User: How does this 69-residue minibinder sit on its target, a shikimate kinase from the Bacteroidota/Chlorobiota group?

Target: MKKFFIVGMPASGKSRLGKYISSMTNLSFIDLDIEIEKKLDIKVKDIFEIKGEKFFRKIETKTLKEIIENKSNFILATGGGTPCFNENMSIINNSGVSIFIDIKREILHERISRNDKRPLLSGAVSLDTKLSDLYKERIEYYKKSKYHVSKDIRDRVLSIINSYTQRENNFTKV

Starting binder: SEEEERAENAEVIKGLRELMFIALRRLDAAFEEIKRSGGYSPESLAEYERKRAQLIENFYAKAALFEPQ

Predicted starting complex, target first:
Amino acid sequence: MKKFFIVGMPASGKSRLGKYISSMTNLSFIDLDIEIEKKLDIKVKDIFEIKGEKFFRKIETKTLKEIIENKSNFILATGGGTPCFNENMSIINNSGVSIFIDIKREILHERISRNDKRPLLSGAVSLDTKLSDLYKERIEYYKKSKYHVSKDIRDRVLSIINSYTQRENNFTKV
Amino acid sequence: SEEEERAENAEVIKGLRELMFIALRRLDAAFEEIKRSGGYSPESLAEYERKRAQLIENFYAKAALFEPQ
Repeated sequence: MKKFFIVGMPASGKSRLGKYISSMTNLSFIDLDIEIEKKLDIKVKDIFEIKGEKFFRKIETKTLKEIIENKSNFILATGGGTPCFNENMSIINNSGVSIFIDIKREILHERISRNDKRPLLSGAVSLDTKLSDLYKERIEYYKKSKYHVSKDIRDRVLSIINSYTQRENNFTKV
Repeated sequence: SEEEERAENAEVIKGLRELMFIALRRLDAAFEEIKRSGGYSPESLAEYERKRAQLIENFYAKAALFEPQ
């Protein structure tokens, strides 16, 4: 059974893409941040404000491992920071197929300007500076993904997923 | 080390408990508002009690991931 993971910057559309792929395939859609929020009945923003990032990243990693251990046949949207902590990219790549959605910073800026819900992106400095700094910190982790997609994203990701379904079917015909 | 991991996991469990109590206080406050606004019923009470029990259950499930075997 196959496990797919979508990574990328905040506002790159990971959840919307995951839902679309799920509707076009037999994969279940999982949003990691929503799973955490459901289990604790507290928003991720509040967890960050009350307990801080180090605490959240431990819960995030344990939740990620729990999903990988107990579920199969899914596409999972990670948080924007998930790949950057606790060897999470290695955990992801050892269990399934990672796909980096590389959205241009200008598009991210526009999307975030309309929705100020990201805990790490609030504060006194300009949004453009925050996005540039965040990208620089995170790009090395995102690039560890098995696939990188920046154009025709829905079609490209669907093609990647279908190649694994065909590969699996041919292998089992013996 | 194993000792450092155990101390760190104990801190995580303590933090999870604190978050559970915050969630419980928020749920309790929301139900008090339901009562004040005239929404009290056997159905709304039962749903409140179910949600409250689920929050506690979710804490124990998450905490178990951090406990030694």

Reply: The binder has two helices, and the predictions do not settle on where they rest against the target. None of these binders has been made or tested; structures and binding effects alike are computed.

User: True or false: p.Arg6Ala in the binder strengthens binding.

Reply: False; predicted binding is essentially unchanged. Helix 1 loses a long, positive side chain to little effect, and the starting design remains the running best.

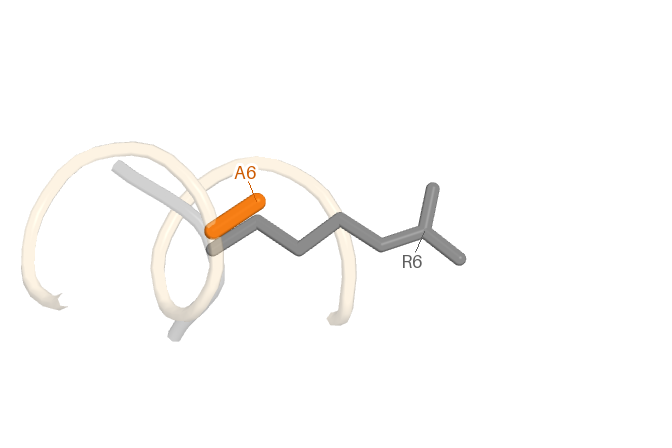
Close-up of p.Arg6Ala, with the old side chain gray and the new one orange; target residues, blue when drawn, are out of range. Each close-up shows one of several predicted models, with close polar atoms joined by dashes; the text goes by what most predictions agree on, which may be fewer bonds.

User: Does p.Arg26Leu weaken the interaction?

Reply: Yes, it weakens the modelled interaction. A hydrophobic side chain replaces a charge on helix 1, but without a reliable pose, no contact explains the loss.

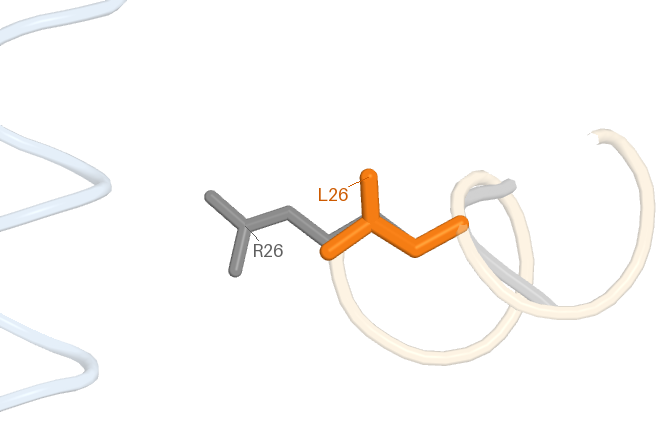
The p.Arg26Leu site, with the old binder laid onto the new pose.

User: Would p.Ile22Arg with p.Ala23Asp hurt the binder's grip?

Reply: Yes, it is predicted to weaken binding. Two nonpolar neighbours on helix 1 become charged together, so neither can be blamed alone.

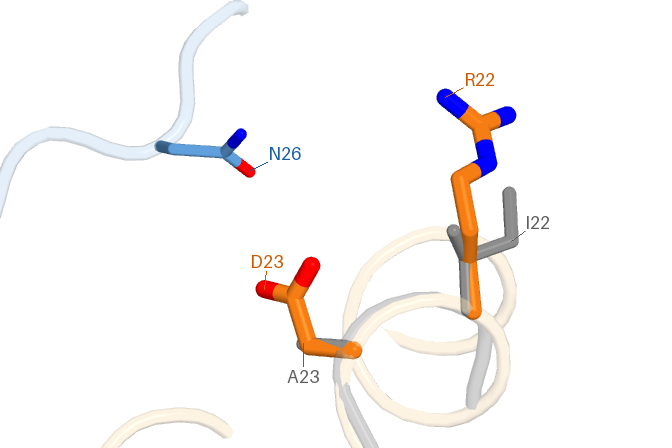
Overlay of p.Ile22Arg and p.Ala23Asp, with target Asn26.

User: If we swap in p.Val12Ala, does the binder hold on any differently?

Reply: Yes, its predicted hold loosens. Alanine offers less hydrophobic surface on helix 1, which may matter, though the placement is uncertain.

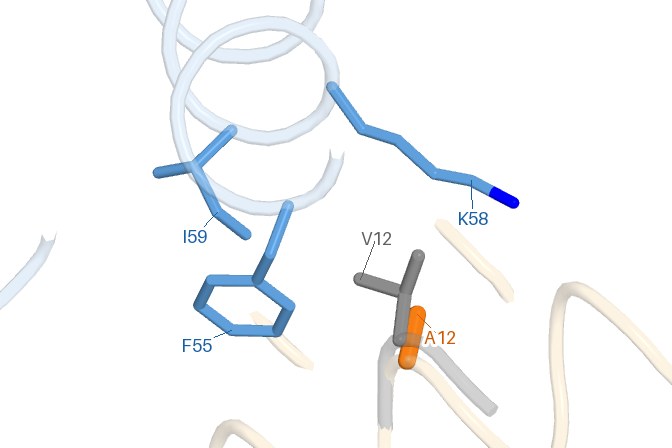
Close-up of p.Val12Ala with target Phe55, Lys58 and Ile59.

User: Is p.Glu8Pro with p.Leu19Met expected to increase affinity?

Reply: No; a decrease is expected. Proline may disturb helix 1, and methionine is more flexible than leucine, but this variant cannot separate their effects.

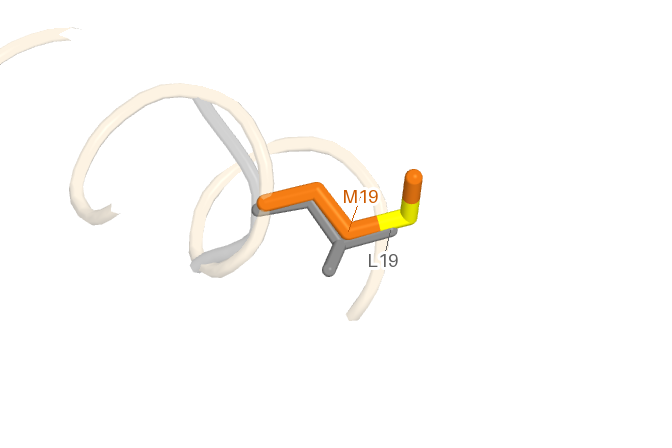
Overlay at p.Leu19Met, with no target residue in range.

User: True or false: p.Gly15Gln strengthens binding.

Reply: False; computed binding gets weaker. This helix 1 position gains a polar side chain, and there are no dependable contacts to show why that hurts.

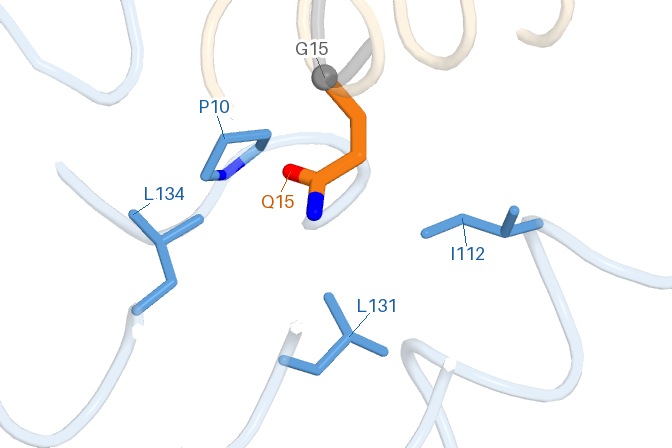
Overlay of p.Gly15Gln with target Pro10, Ile112, Leu131 and Leu134.

User: Does p.Leu65Gln weaken the interaction?

Reply: No, the predicted interaction is essentially unaffected. A neutral polar residue seems tolerated near the end of helix 2, but the mutation is not kept.

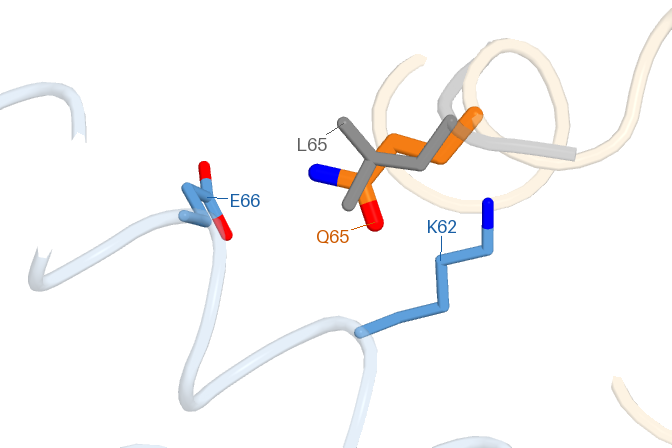
Close-up of p.Leu65Gln with target Lys62 and Glu66.

User: Would p.Leu19Val hurt the binder's grip?

Reply: Yes, weaker binding is predicted. Valine is shorter than leucine and less suited to a helix; either could matter, but the pose remains unresolved.

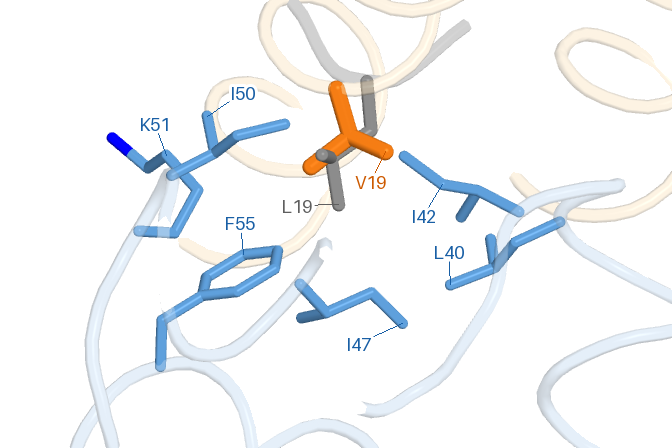
Close-up of p.Leu19Val with target residues including Ile42, Ile47, Ile50 and Phe55.

User: If we swap in p.Leu65Arg, does the binder hold on any differently?

Reply: Yes, it loses some of its modelled hold. Since glutamine is tolerated here, arginine's charge or length is a likelier cause than the loss of leucine.

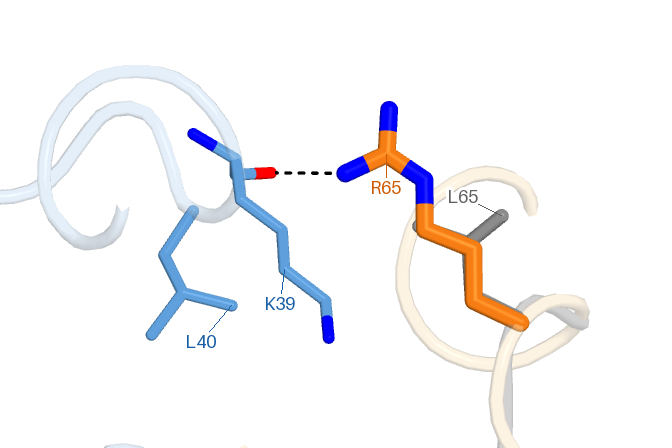
Overlay of p.Leu65Arg with target Lys39 and Leu40.

User: Is p.Gly15Arg expected to increase affinity?

Reply: No; a decrease is expected. Both glutamine and arginine do worse than glycine, suggesting little room for a long side chain, although no trustworthy pose confirms this.

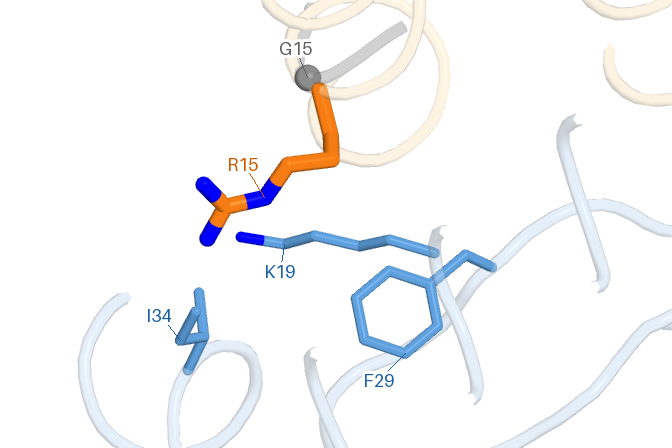
Overlay of p.Gly15Arg with target Lys19, Phe29 and Ile34.

User: True or false: p.Pro42Asp strengthens binding.

Reply: False; predicted binding stays about level. Both residues generally suit the start of a helix, here helix 2, which may explain the tie. Proline stays.

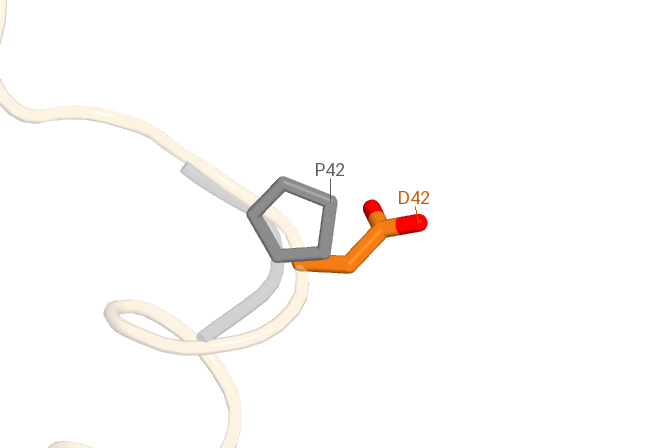
Close-up of p.Pro42Asp, with no target residue in range.

User: Does p.Ala23Lys with p.Phe66Asp weaken the interaction?

Reply: Yes, the computed interaction weakens. Each helix trades a nonpolar residue for a charge, and the uncertain placement singles out neither. The starting design is still the running best.

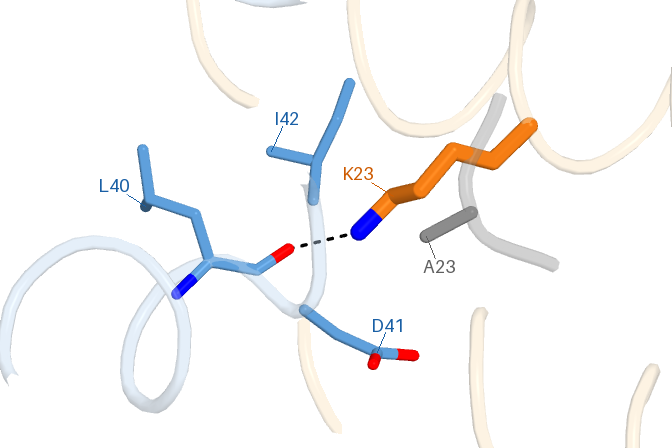
Close-up of p.Ala23Lys with target Leu40, Asp41 and Ile42.

User: Would p.Glu49Gln with p.Phe59Tyr hurt the binder's grip?

Reply: No, it is predicted to improve it greatly, and this variant becomes the running best. Helix 2 loses a negative charge and gains a hydroxyl, and the binder now adopts a defined pose. Yet neither new residue touches the target consistently, so the contacts do not explain the gain. Both mutations carry forward, with neither credited alone.

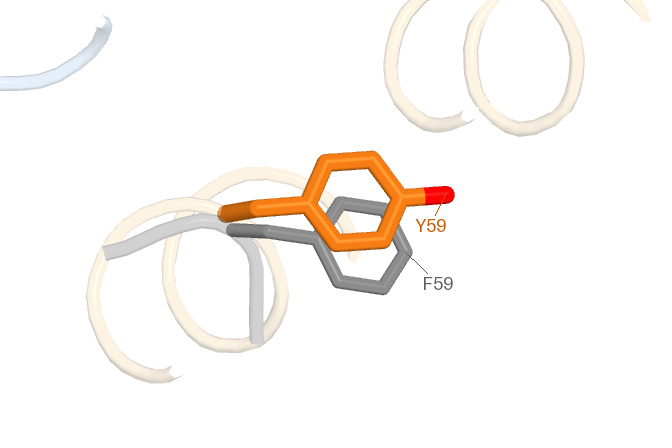
Close-up of p.Phe59Tyr, with no target residue near enough to draw.

User: If we add p.Lys62Glu, does the binder hold on any differently?

Reply: Yes, it is predicted to hold on better. Binder Lys62, on helix 2, forms a hydrogen bond to target Thr63 and a salt bridge with target Glu66. Glutamate instead lies against target Lys39 and Leu40 and pairs with the charge of Lys39. That pairing may suit this lysine-rich surface better, even though glutamate sits near the negative target Glu66 and binder Asn58 stops resting on target Lys39. The mutation joins the running best.

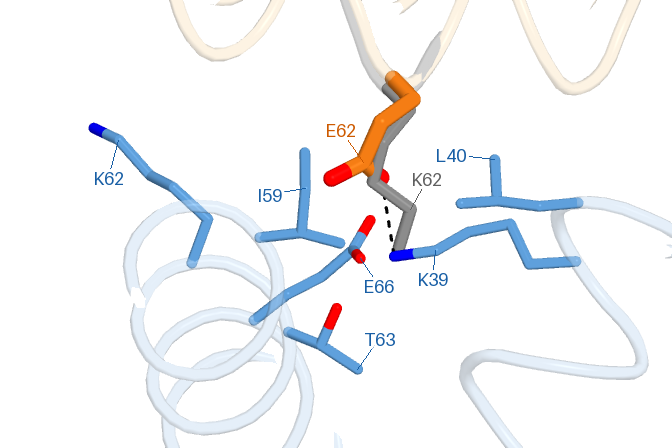
Close-up of p.Lys62Glu with target residues including Lys39, Leu40, Thr63 and Glu66.

User: Is p.Glu62Met expected to increase affinity?

Reply: Yes, an increase is expected, making this the running best. Methionine gives up glutamate's contacts, including the salt bridge, and settles against target Ile59. Binder Leu55 now meets target Leu40, and binder Asn58 regains its packing against target Lys39. A neutral, flexible side chain probably wins by reaching hydrophobic surface without being repelled by the target's Glu66 or its lysines.

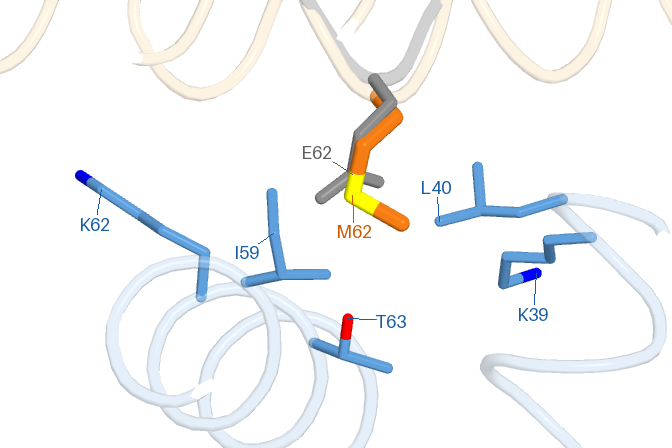
Close-up of p.Glu62Met with target Lys39, Leu40, Ile59, Lys62 and Thr63.

User: True or false: p.Phe66Asp strengthens binding.

Reply: False; predicted binding gets weaker. The phenylalanine ring, late in helix 2, rests against target Lys58, Ile59 and Lys62, whereas aspartate only grazes target Lys62 and Lys65. Binder Met62 gains contact with target Lys62, but binder Glu8 and Val12 lose their packing against target Lys58 and Phe55, respectively. Nearby lysines might seem to invite an acid, yet their long hydrocarbon stems apparently serve better as a surface for the ring. Phenylalanine stays.

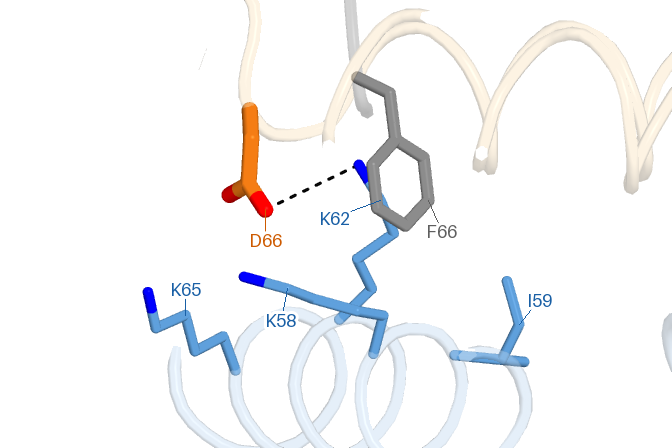
Close-up of p.Phe66Asp with target Lys58, Ile59, Lys62 and Lys65.

User: Does p.Tyr59Leu weaken the interaction?

Reply: Yes, it weakens the predicted interaction. In the running best, Tyr59 on helix 2 now touches target Leu40 and forms a hydrogen bond to its backbone. Leucine keeps the contact but cannot make that bond. Binder Leu55 also leaves target Leu40, and binder Asn58 loses its hydrogen bond to the backbone of target Lys39, although binder Met62 gains contact with that lysine. Tyrosine probably helps anchor this stretch of helix, and it is kept.

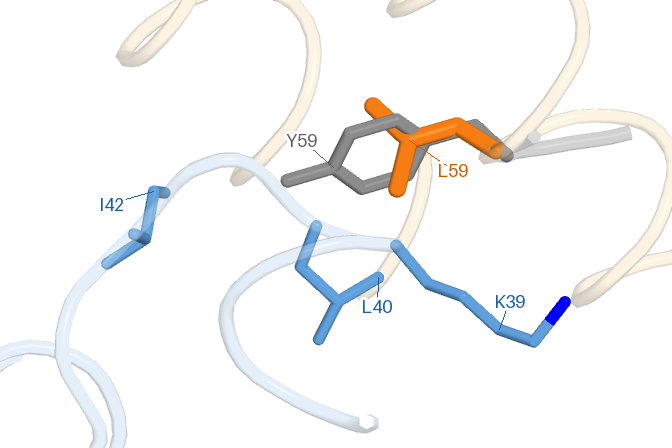
Close-up of p.Tyr59Leu with target Lys39, Leu40 and Ile42.

User: Which design comes out best overall?

Reply: The one carrying p.Glu49Gln, p.Phe59Tyr and p.Lys62Met relative to the start. Its predicted binding is far better, and its interface is modelled with confidence.

Final binder: SEEEERAENAEVIKGLRELMFIALRRLDAAFEEIKRSGGYSPESLAEYQRKRAQLIENYYAMAALFEPQ

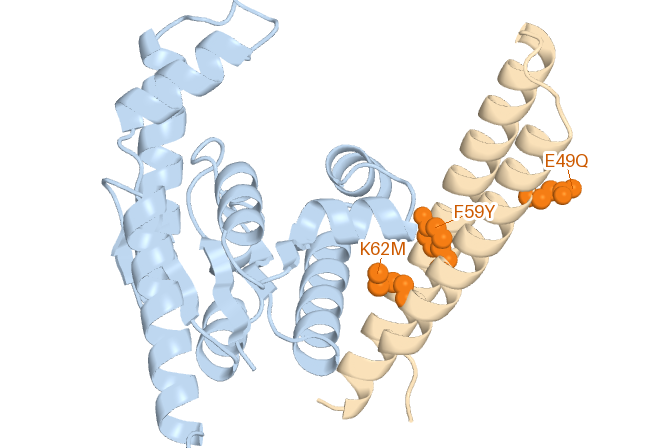
The final complex, with the target pale blue, the binder pale orange and side chains that differ from the start as orange spheres.

User: What does this target want from a binder?

Reply: The predictions favor a hydrophobic face edged with complementary charges. On binder helix 1, Val12, Leu16 and Leu19 gather around target Phe55, with Leu19 also reaching target Ile42, Ile47 and Ile50. In hindsight, this may explain why shortening Val12 or Leu19 hurts. Binder Ile22 and Ala23 extend the face, while binder Glu8, Glu18 and Arg26 form salt bridges with target Lys58, Lys51 and Asp46, respectively.

On binder helix 2, they favor Asn58 and Tyr59 for hydrogen bonds to the backbone of target Lys39 and Leu40, with binder Leu55 packing alongside. At binder position 62, methionine does better than either charge tried, and it joins binder Phe66 against target Ile59. Binder position 65 accepted leucine or glutamine in the starting design.

They disfavor long side chains at binder position 15, leucine at 26 or 59, arginine at 65, and aspartate in place of the ring at 66.